The target is a Flavobacteriaceae protein annotated as a sensor of an ECF-type sigma factor, or possibly one domain of that protein.

Target sequence: MKKYILPILIFLFSLNVTAQKDRNKIHALKVSFITEQLDLTEQEAQKFWPVYNDHNKKMSNLKYQEMRALRKELKSNIETLTEEKALEFLKKINSIELKEHKYKQEYAAKLKTILSAKKIIKLRVAEEDFKRKMLERWKYHKNNHRQ

The starting design is a helical minibinder of 94 residues: SEDAEERAAIRSFLQFLLKQVDEIEEQNGDDPESRRAVDSARALIRALLESVDTDPDVEELLDRLEEIFRRVLYLAIFNGLPAIVDELLKFVAD

A model of the two together, with the target as the first chain:
Amino acid sequence: MKKYILPILIFLFSLNVTAQKDRNKIHALKVSFITEQLDLTEQEAQKFWPVYNDHNKKMSNLKYQEMRALRKELKSNIETLTEEKALEFLKKINSIELKEHKYKQEYAAKLKTILSAKKIIKLRVAEEDFKRKMLERWKYHKNNHRQ
Amino acid sequence: SEDAEERAAIRSFLQFLLKQVDEIEEQNGDDPESRRAVDSARALIRALLESVDTDPDVEELLDRLEEIFRRVLYLAIFNGLPAIVDELLKFVAD
Repeated sequence: MKKYILPILIFLFSLNVTAQKDRNKIHALKVSFITEQLDLTEQEAQKFWPVYNDHNKKMSNLKYQEMRALRKELKSNIETLTEEKALEFLKKINSIELKEHKYKQEYAAKLKTILSAKKIIKLRVAEEDFKRKMLERWKYHKNNHRQ
Repeated sequence: SEDAEERAAIRSFLQFLLKQVDEIEEQNGDDPESRRAVDSARALIRALLESVDTDPDVEELLDRLEEIFRRVLYLAIFNGLPAIVDELLKFVAD
């Protein structure tokens, strides 16, 4: 039993390193693209990226942790749902939506202290364009790939 | 048109993702949690395929496509399928 512990730990560590590397690849492309599109100064970038990344982490948590947990709880209770319980679920949904609004307001306020209004608008356009840029990379890959 | 080409590219990418989900399922055996994740991903892909040509909101299509891609990528990573991870990221390479 103990002779397999080290190989298992090495395997688990290798999976973690691979996952981090792959996430960093996409993140690096996004960082490069947004930095270029906004013409971020070094000072702007140093303040912007922590704020941007923290905001996206908060929004991801609301979507994939809090709302997912609520949907799972609703599914477990749907067959015996009372009016009182339904009102409770509606309050929980509203609470998550209020958090989303609050996080968006806080993010907007922080961005105003770092970036000009013009650059904040360029950020919205750049985020939309990044998705299209990735789709264009797929188109190019597909047209030149032997799949 | 620009819009029609973009929708065709989304459709093509979704078909590619569906193929990768099928390969993940084939390599994972009968683990119930893995099967539920595969079935969920396939359902999302098929739902988006049904709406890709008719939904007027291309920005929403791109948002849903990004979410599906991320789900498929993390499914391949979590299940330790490096060949599928590499295939998913081939178009991203520098």

The site lies on target helices, spanning roughly Ala19 to Lys30, Ser60 to Lys75 and Glu128 to Lys142. Every structure and binding effect described here is computed, not measured. Each round makes substitutions in the parent sequence, meaning the best design so far.

## Round 1: position 62

Glutamine takes the place of Leu62 in binder helix 3. The parent has no reliable modelled placement on the target, so the leucine's partners are unknown. The substitution is predicted to make a looser binder. Placement stays uncertain, leaving no contacts to explain why, and the parent is kept.

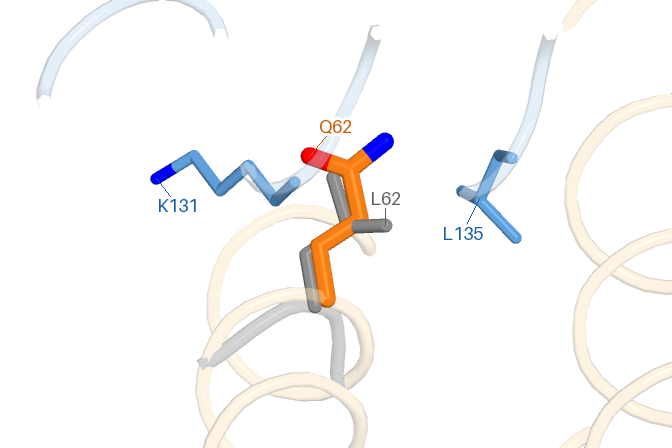
Glutamine (orange) in place of Leu62 (gray), with target Lys131 and Leu135 (blue) and the old binder overlaid on the new pose. Here and below, any dashes link polar atoms that lie close in one sampled model; a bond that most other predictions lack is treated as absent in the text.

## Round 2: positions 10, 16 and 77

Lysine replaces Ile10 and histidine Phe16 in binder helix 1, and tryptophan replaces Ile77 in helix 3. None has assignable contacts. The predicted effect is weaker binding. The variant also lacks a dependable pose, so the cause is unclear and the parent stays.

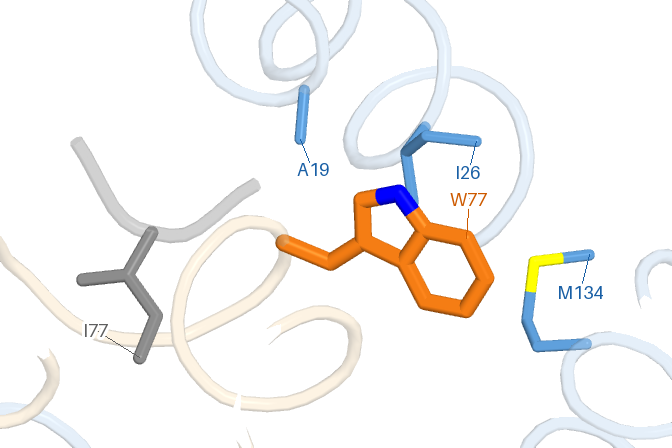
Tryptophan in place of Ile77, overlaid in the new pose, with target Ala19, Ile26 and Met134.

## Round 3: position 13

Isoleucine goes in place of binder Phe13, another helix 1 residue with unknown partners. This variant is expected to stick worse than the parent. Its position remains too uncertain to suggest a reason, and phenylalanine is retained.

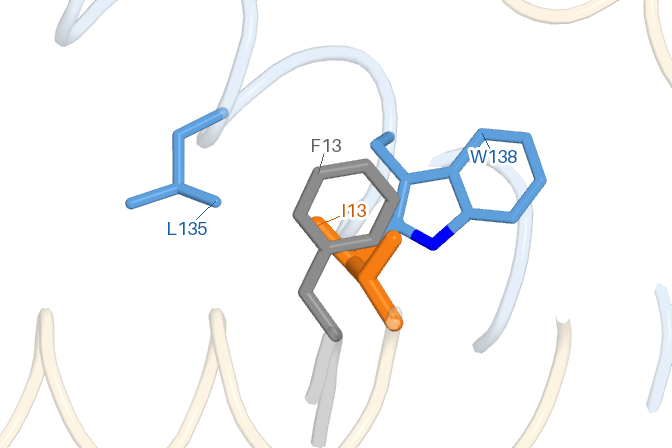
Isoleucine in place of Phe13, with target Leu135 and Trp138.

## Round 4: position 78

Aspartate takes the place of Phe78 in binder helix 3, where contacts are likewise undefined. The substitution is predicted to make a much tighter binder. A defined pose emerges, with Asp78 forming a salt bridge to target Arg23. This charge pairing, impossible for phenylalanine, plausibly helps fix the binder's orientation. The variant becomes the parent sequence.

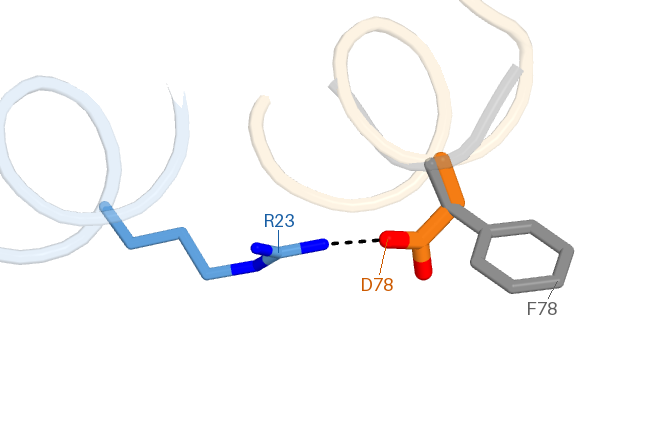
Aspartate in place of Phe78, overlaid in the new pose, with target Arg23.

## Round 5: positions 74, 77, 91 and 94

The binder receives glutamate in place of Tyr74, serine for Ile77, isoleucine for Phe91 and asparagine for Asp94. Tyr74 rests against target Arg23, and Ile77 against target Ala19, Asp22 and Arg23. Phe91, in helix 4, nestles among target Met134, Arg137, Trp138 and His141, while terminal Asp94 meets target His145.

Computed binding gets much weaker, so the parent stays. Glu74 still meets Arg23, but Ser77 keeps only Ala19, Ile91 loses Met134 and Arg137, and Asn94 merely grazes Arg137. Reduced packing is a likely cause, though no substitution is isolated.

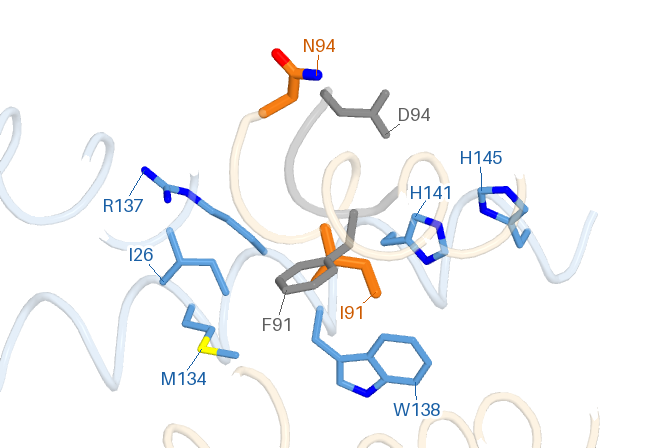
Isoleucine in place of Phe91 and asparagine in place of Asp94, with target Met134, Arg137, Trp138, His141 and His145.

## Round 6: positions 13, 58 and 91

Valine replaces binder Phe13, which leans on target Trp138. Glutamate replaces Val58, which skims target Arg132, and tyrosine replaces Phe91 in the cluster just described. This binder is predicted to stick far worse than the parent and is dropped. Val13 keeps Trp138 and Glu58 pairs with Arg132, but Tyr91 loses target Met134 and Arg137. Even an added hydroxyl may disturb that fit.

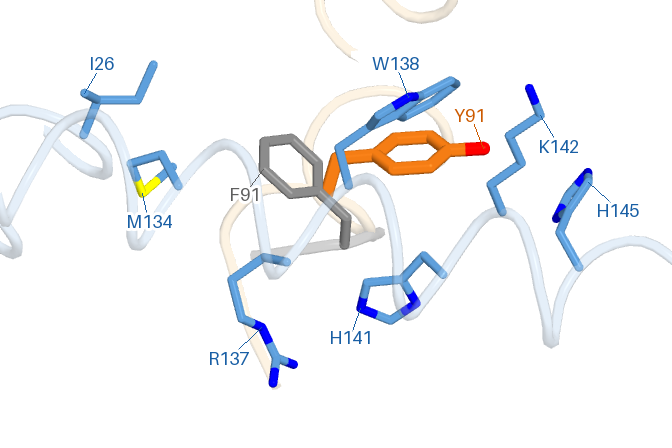
Tyrosine in place of Phe91, with target Met134, Arg137, Trp138 and His141.

## Round 7: positions 6, 73, 74 and 93

Aspartate goes in place of binder Glu6, histidine of Leu73, isoleucine of Tyr74 and glycine of Ala93. Glu6, in helix 1, pairs with target Arg132 and touches Leu135. Leu73 brushes target Asp22, Tyr74 lies against target Arg23, and Ala93, in the tail, has no lasting partner.

Together these make a tighter binder in the prediction, and all are carried forward. Asp6 bridges to target Arg132 and now Lys139, despite the nearby negative charge of target Glu136. His73 settles against target Ile26, Ile74 largely releases Arg23, and Gly93 makes a backbone hydrogen bond to target Arg137. The added contacts probably outweigh the lost packing.

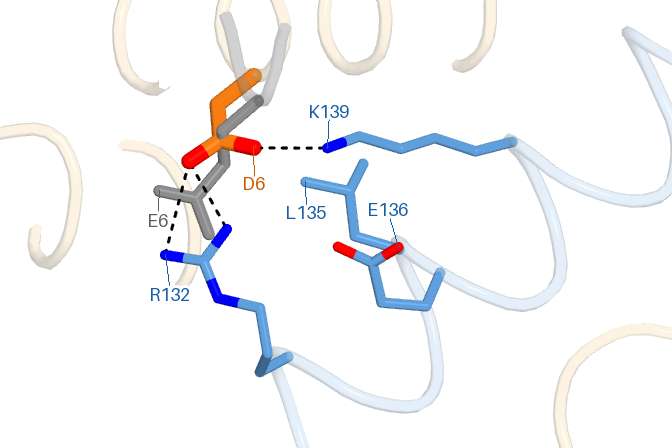
Aspartate in place of Glu6, with target Arg132, Leu135, Glu136 and Lys139.

## Round 8: positions 62, 78 and 91

Phenylalanine replaces binder Leu62, which touches target Lys131 and Leu135. Leucine replaces Asp78, the partner of target Arg23, and tryptophan replaces Phe91, currently against target Arg137, Trp138 and His141.

The expected effect is much weaker binding, and the parent stands. The binder shifts: Phe62 additionally reaches target Met134 and Trp138, but Leu78 cannot form the salt bridge and Trp91 loses Arg137. Extra hydrophobic bulk apparently fails to compensate.

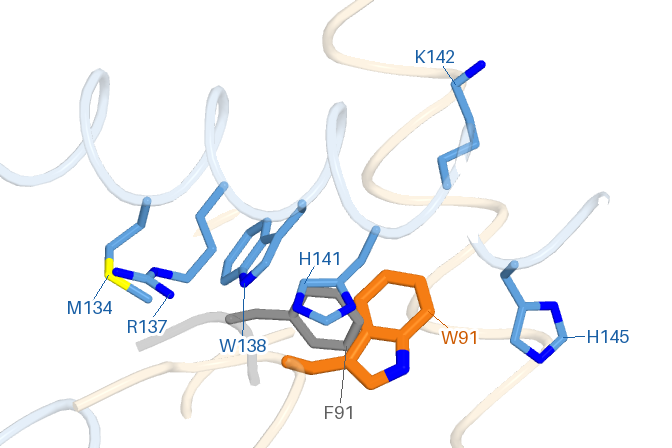
Tryptophan in place of Phe91, with target Met134, Arg137, Trp138 and His141.

## Round 9: positions 43, 67 and 77

Glycine takes the place of Ala43 in binder helix 2, with tyrosine for Glu67 and valine for Ile77 in helix 3. Ala43 grazes target Arg68, Glu67 meets target Tyr64, and Ile77 covers target Asp22 and Arg23.

This binder is predicted to stick better and becomes the parent sequence. The Gly43 backbone hydrogen-bonds to Arg68, Tyr67 spans target Ser60 and Tyr64, and Val77 preserves the existing contacts. Fuller engagement of the target's middle stretch may explain the joint gain.

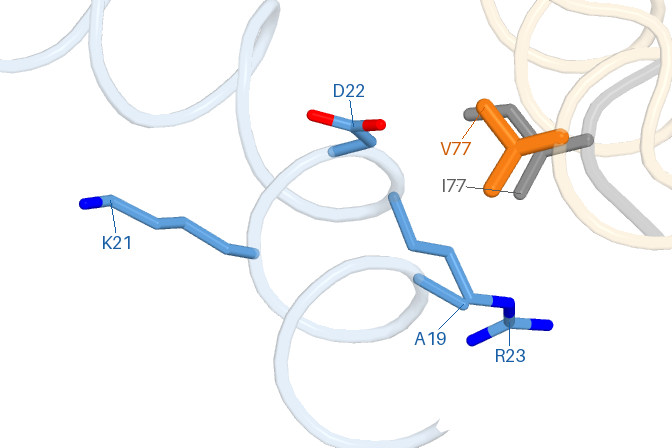
Valine in place of Ile77, with target Ala19, Asp22 and Arg23.

## Round 10: positions 67, 74 and 89

Phenylalanine replaces binder Tyr67, beside target Ser60 and Tyr64. Arginine replaces Ile74, now against target Arg23, and glutamate replaces Leu89, against target Lys25. The set is modelled to make a looser binder and is discarded. Phe67 and Glu89 keep their partners, whereas Arg74 only brushes target Asn24. Repulsion from Arg23 may contribute.

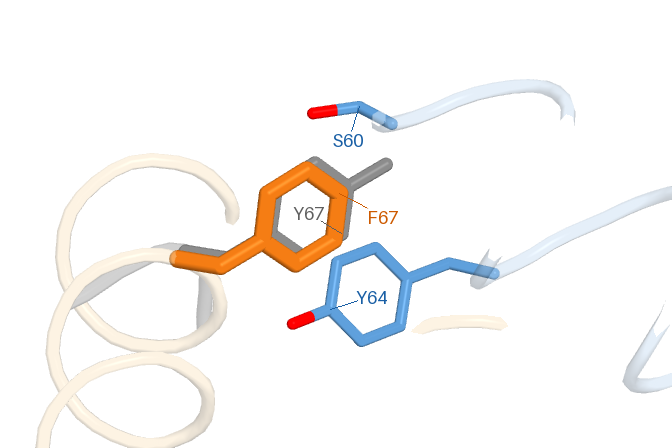
Phenylalanine in place of Tyr67, with target Ser60 and Tyr64.

## Round 11: positions 44, 66, 78 and 94

Lysines go in place of binder Leu44 and Asp94, isoleucine of Glu66 and threonine of Asp78. Leu44 rests on target Arg68, and Asp94 skims target Arg137. Glu66 pairs with target Lys30 while touching Phe130 and Lys131, and Asp78 pairs with target Arg23.

Predicted binding gets much weaker, so none is kept. Ile66 and Thr78 forfeit the salt bridges, Lys44 brings positive charge near Arg68, and Lys94 finds no stable partner. Poorer charge matching is the likely reason.

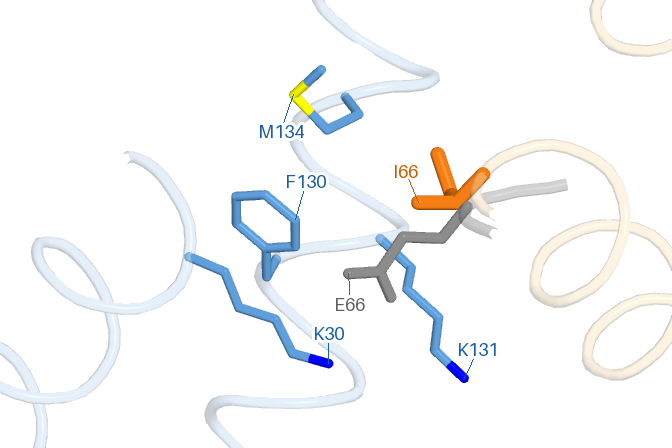
Isoleucine in place of Glu66, with target Lys30, Phe130, Lys131 and Met134.

## Round 12: position 6

Alanine replaces binder Asp6, which bridges target Arg132 and Lys139 and touches Leu135. This binder is expected to stick far worse than the parent, which is retained. Ala6 makes no persistent contact, the pose moves, and helix 1 loses contacts with target Met134 and Trp138. Because the substitution stands alone, it suggests that the carboxylate anchors this helix.

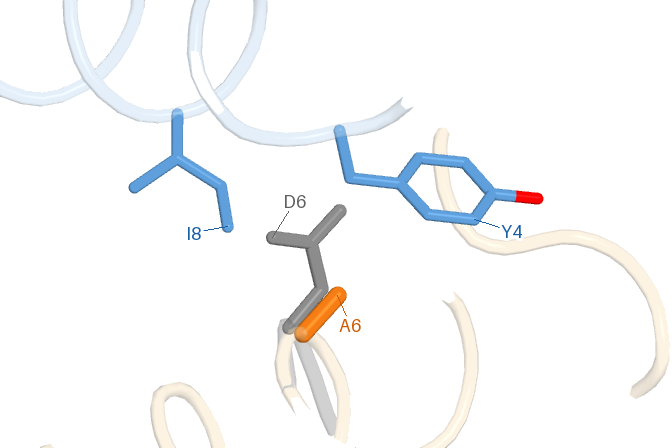
Alanine in place of Asp6, overlaid in the new pose, with target Tyr4 and Ile8.

## Round 13: position 64

Lysine takes the place of binder Arg64, which lies against target Tyr64. The prediction is a binder neither tighter nor looser, and arginine stays. Lysine meets the same ring, so either long, positive side chain seems adequate.

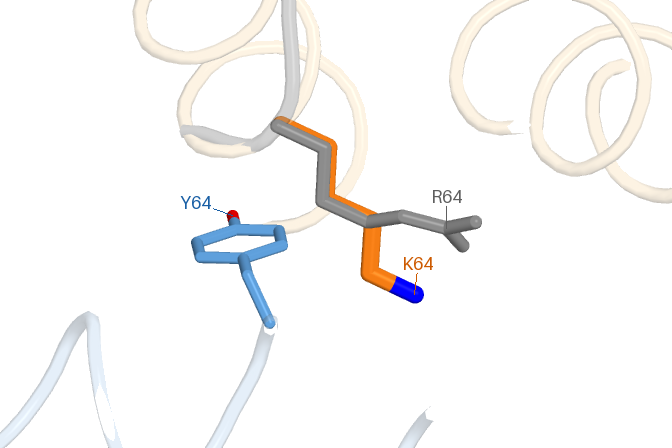
Lysine in place of binder Arg64, with target Tyr64.

## Round 14: positions 9, 12 and 66

Glutamate replaces binder Ala9, aspartate Ser12 and valine Glu66. Ala9 touches target Leu135 and Lys139, with a backbone hydrogen bond to Trp138. Ser12 hydrogen-bonds to target Trp138 and touches Lys142, while Glu66 pairs with target Lys30.

The computed effect is weaker binding, and the parent remains. Glu9 and Asp12 gain salt bridges to Lys142, but Asp12 lacks serine's hydrogen bond and Val66 loses target Lys30 and Phe130. The placement of acidic groups seems to matter more than their number.

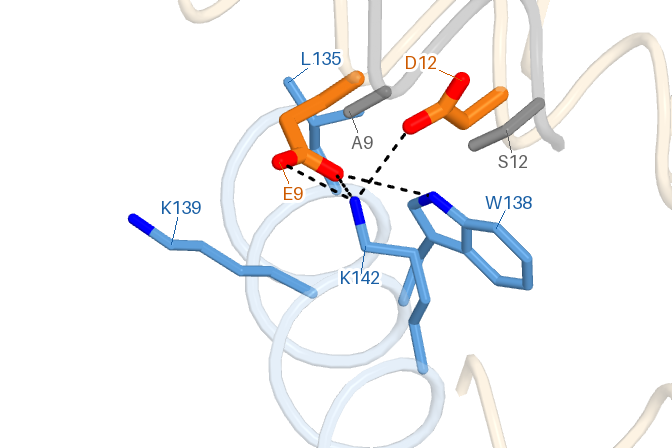
Glutamate in place of Ala9 and aspartate in place of Ser12, with target Leu135, Trp138, Lys139 and Lys142.

## Round 15: positions 43, 73 and 77

Serines go in place of binder Gly43 and Val77, and tyrosine in place of His73. Gly43 hydrogen-bonds to target Arg68, and Val77 covers target Asp22 and Arg23. His73 hydrogen-bonds to the Asp22 backbone and touches target Arg23 and Ile26.

This binder is predicted to stick about as well as the parent, which is kept. Ser43 still bonds to Arg68, Tyr73 adds packing against target Asp22 and Lys25, and Ser77 trades packing for a hydrogen bond to the Arg23 backbone. These exchanges may balance out.

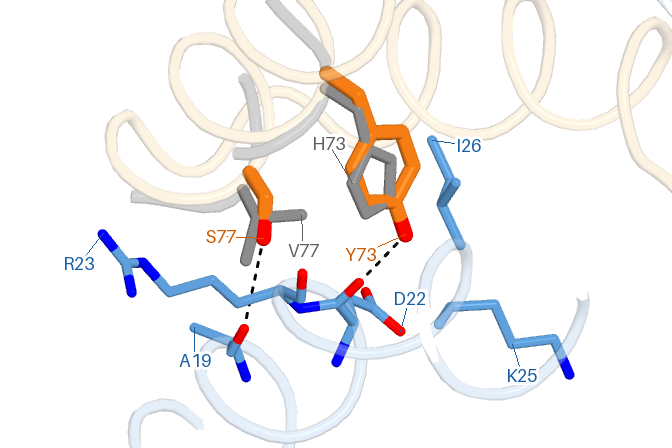
Tyrosine in place of His73 and serine in place of Val77, with target Ala19, Asp22, Arg23, Lys25 and Ile26.

## The resulting design

The best design comes from round 9 and is predicted to bind far better than the start, with a confidently modelled interface. Its substituted residues are Asp6, Gly43, Tyr67, His73, Ile74, Val77, Asp78 and Gly93.

Final sequence: SEDAEDRAAIRSFLQFLLKQVDEIEEQNGDDPESRRAVDSARGLIRALLESVDTDPDVEELLDRLEYIFRRVHILAVDNGLPAIVDELLKFVGD

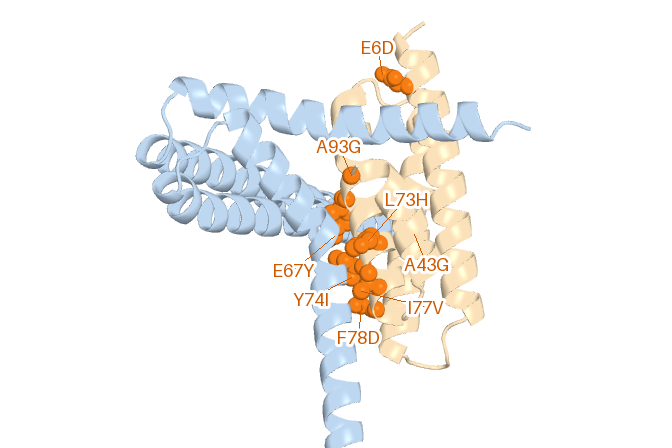
The final complex, with the target pale blue, the binder pale orange and side chains that differ from the start as orange spheres.

The predictions favor well-placed acidic groups against this basic site. Binder Asp6, facing target Arg132 and Lys139, and binder Asp78, facing target Arg23, have support from single substitutions. Evidence for Glu66, facing target Lys30, comes only from combinations.

They also favor phenylalanine at binder positions 13 and 91, around target Trp138. Every replacement of Phe91 loses its packing against target Arg137, although none is tested alone. Tyr67 appears to suit target Ser60 and Tyr64, and a ring at position 73 suits target Ile26. Binder position 64 accepts arginine or lysine, and positions 43 and 77 seem to tolerate small side chains.

The predictions argue against removing the anchoring carboxylates, placing positive charge beside target Arg23 or Arg68, and trading specific charge pairs for hydrophobic bulk.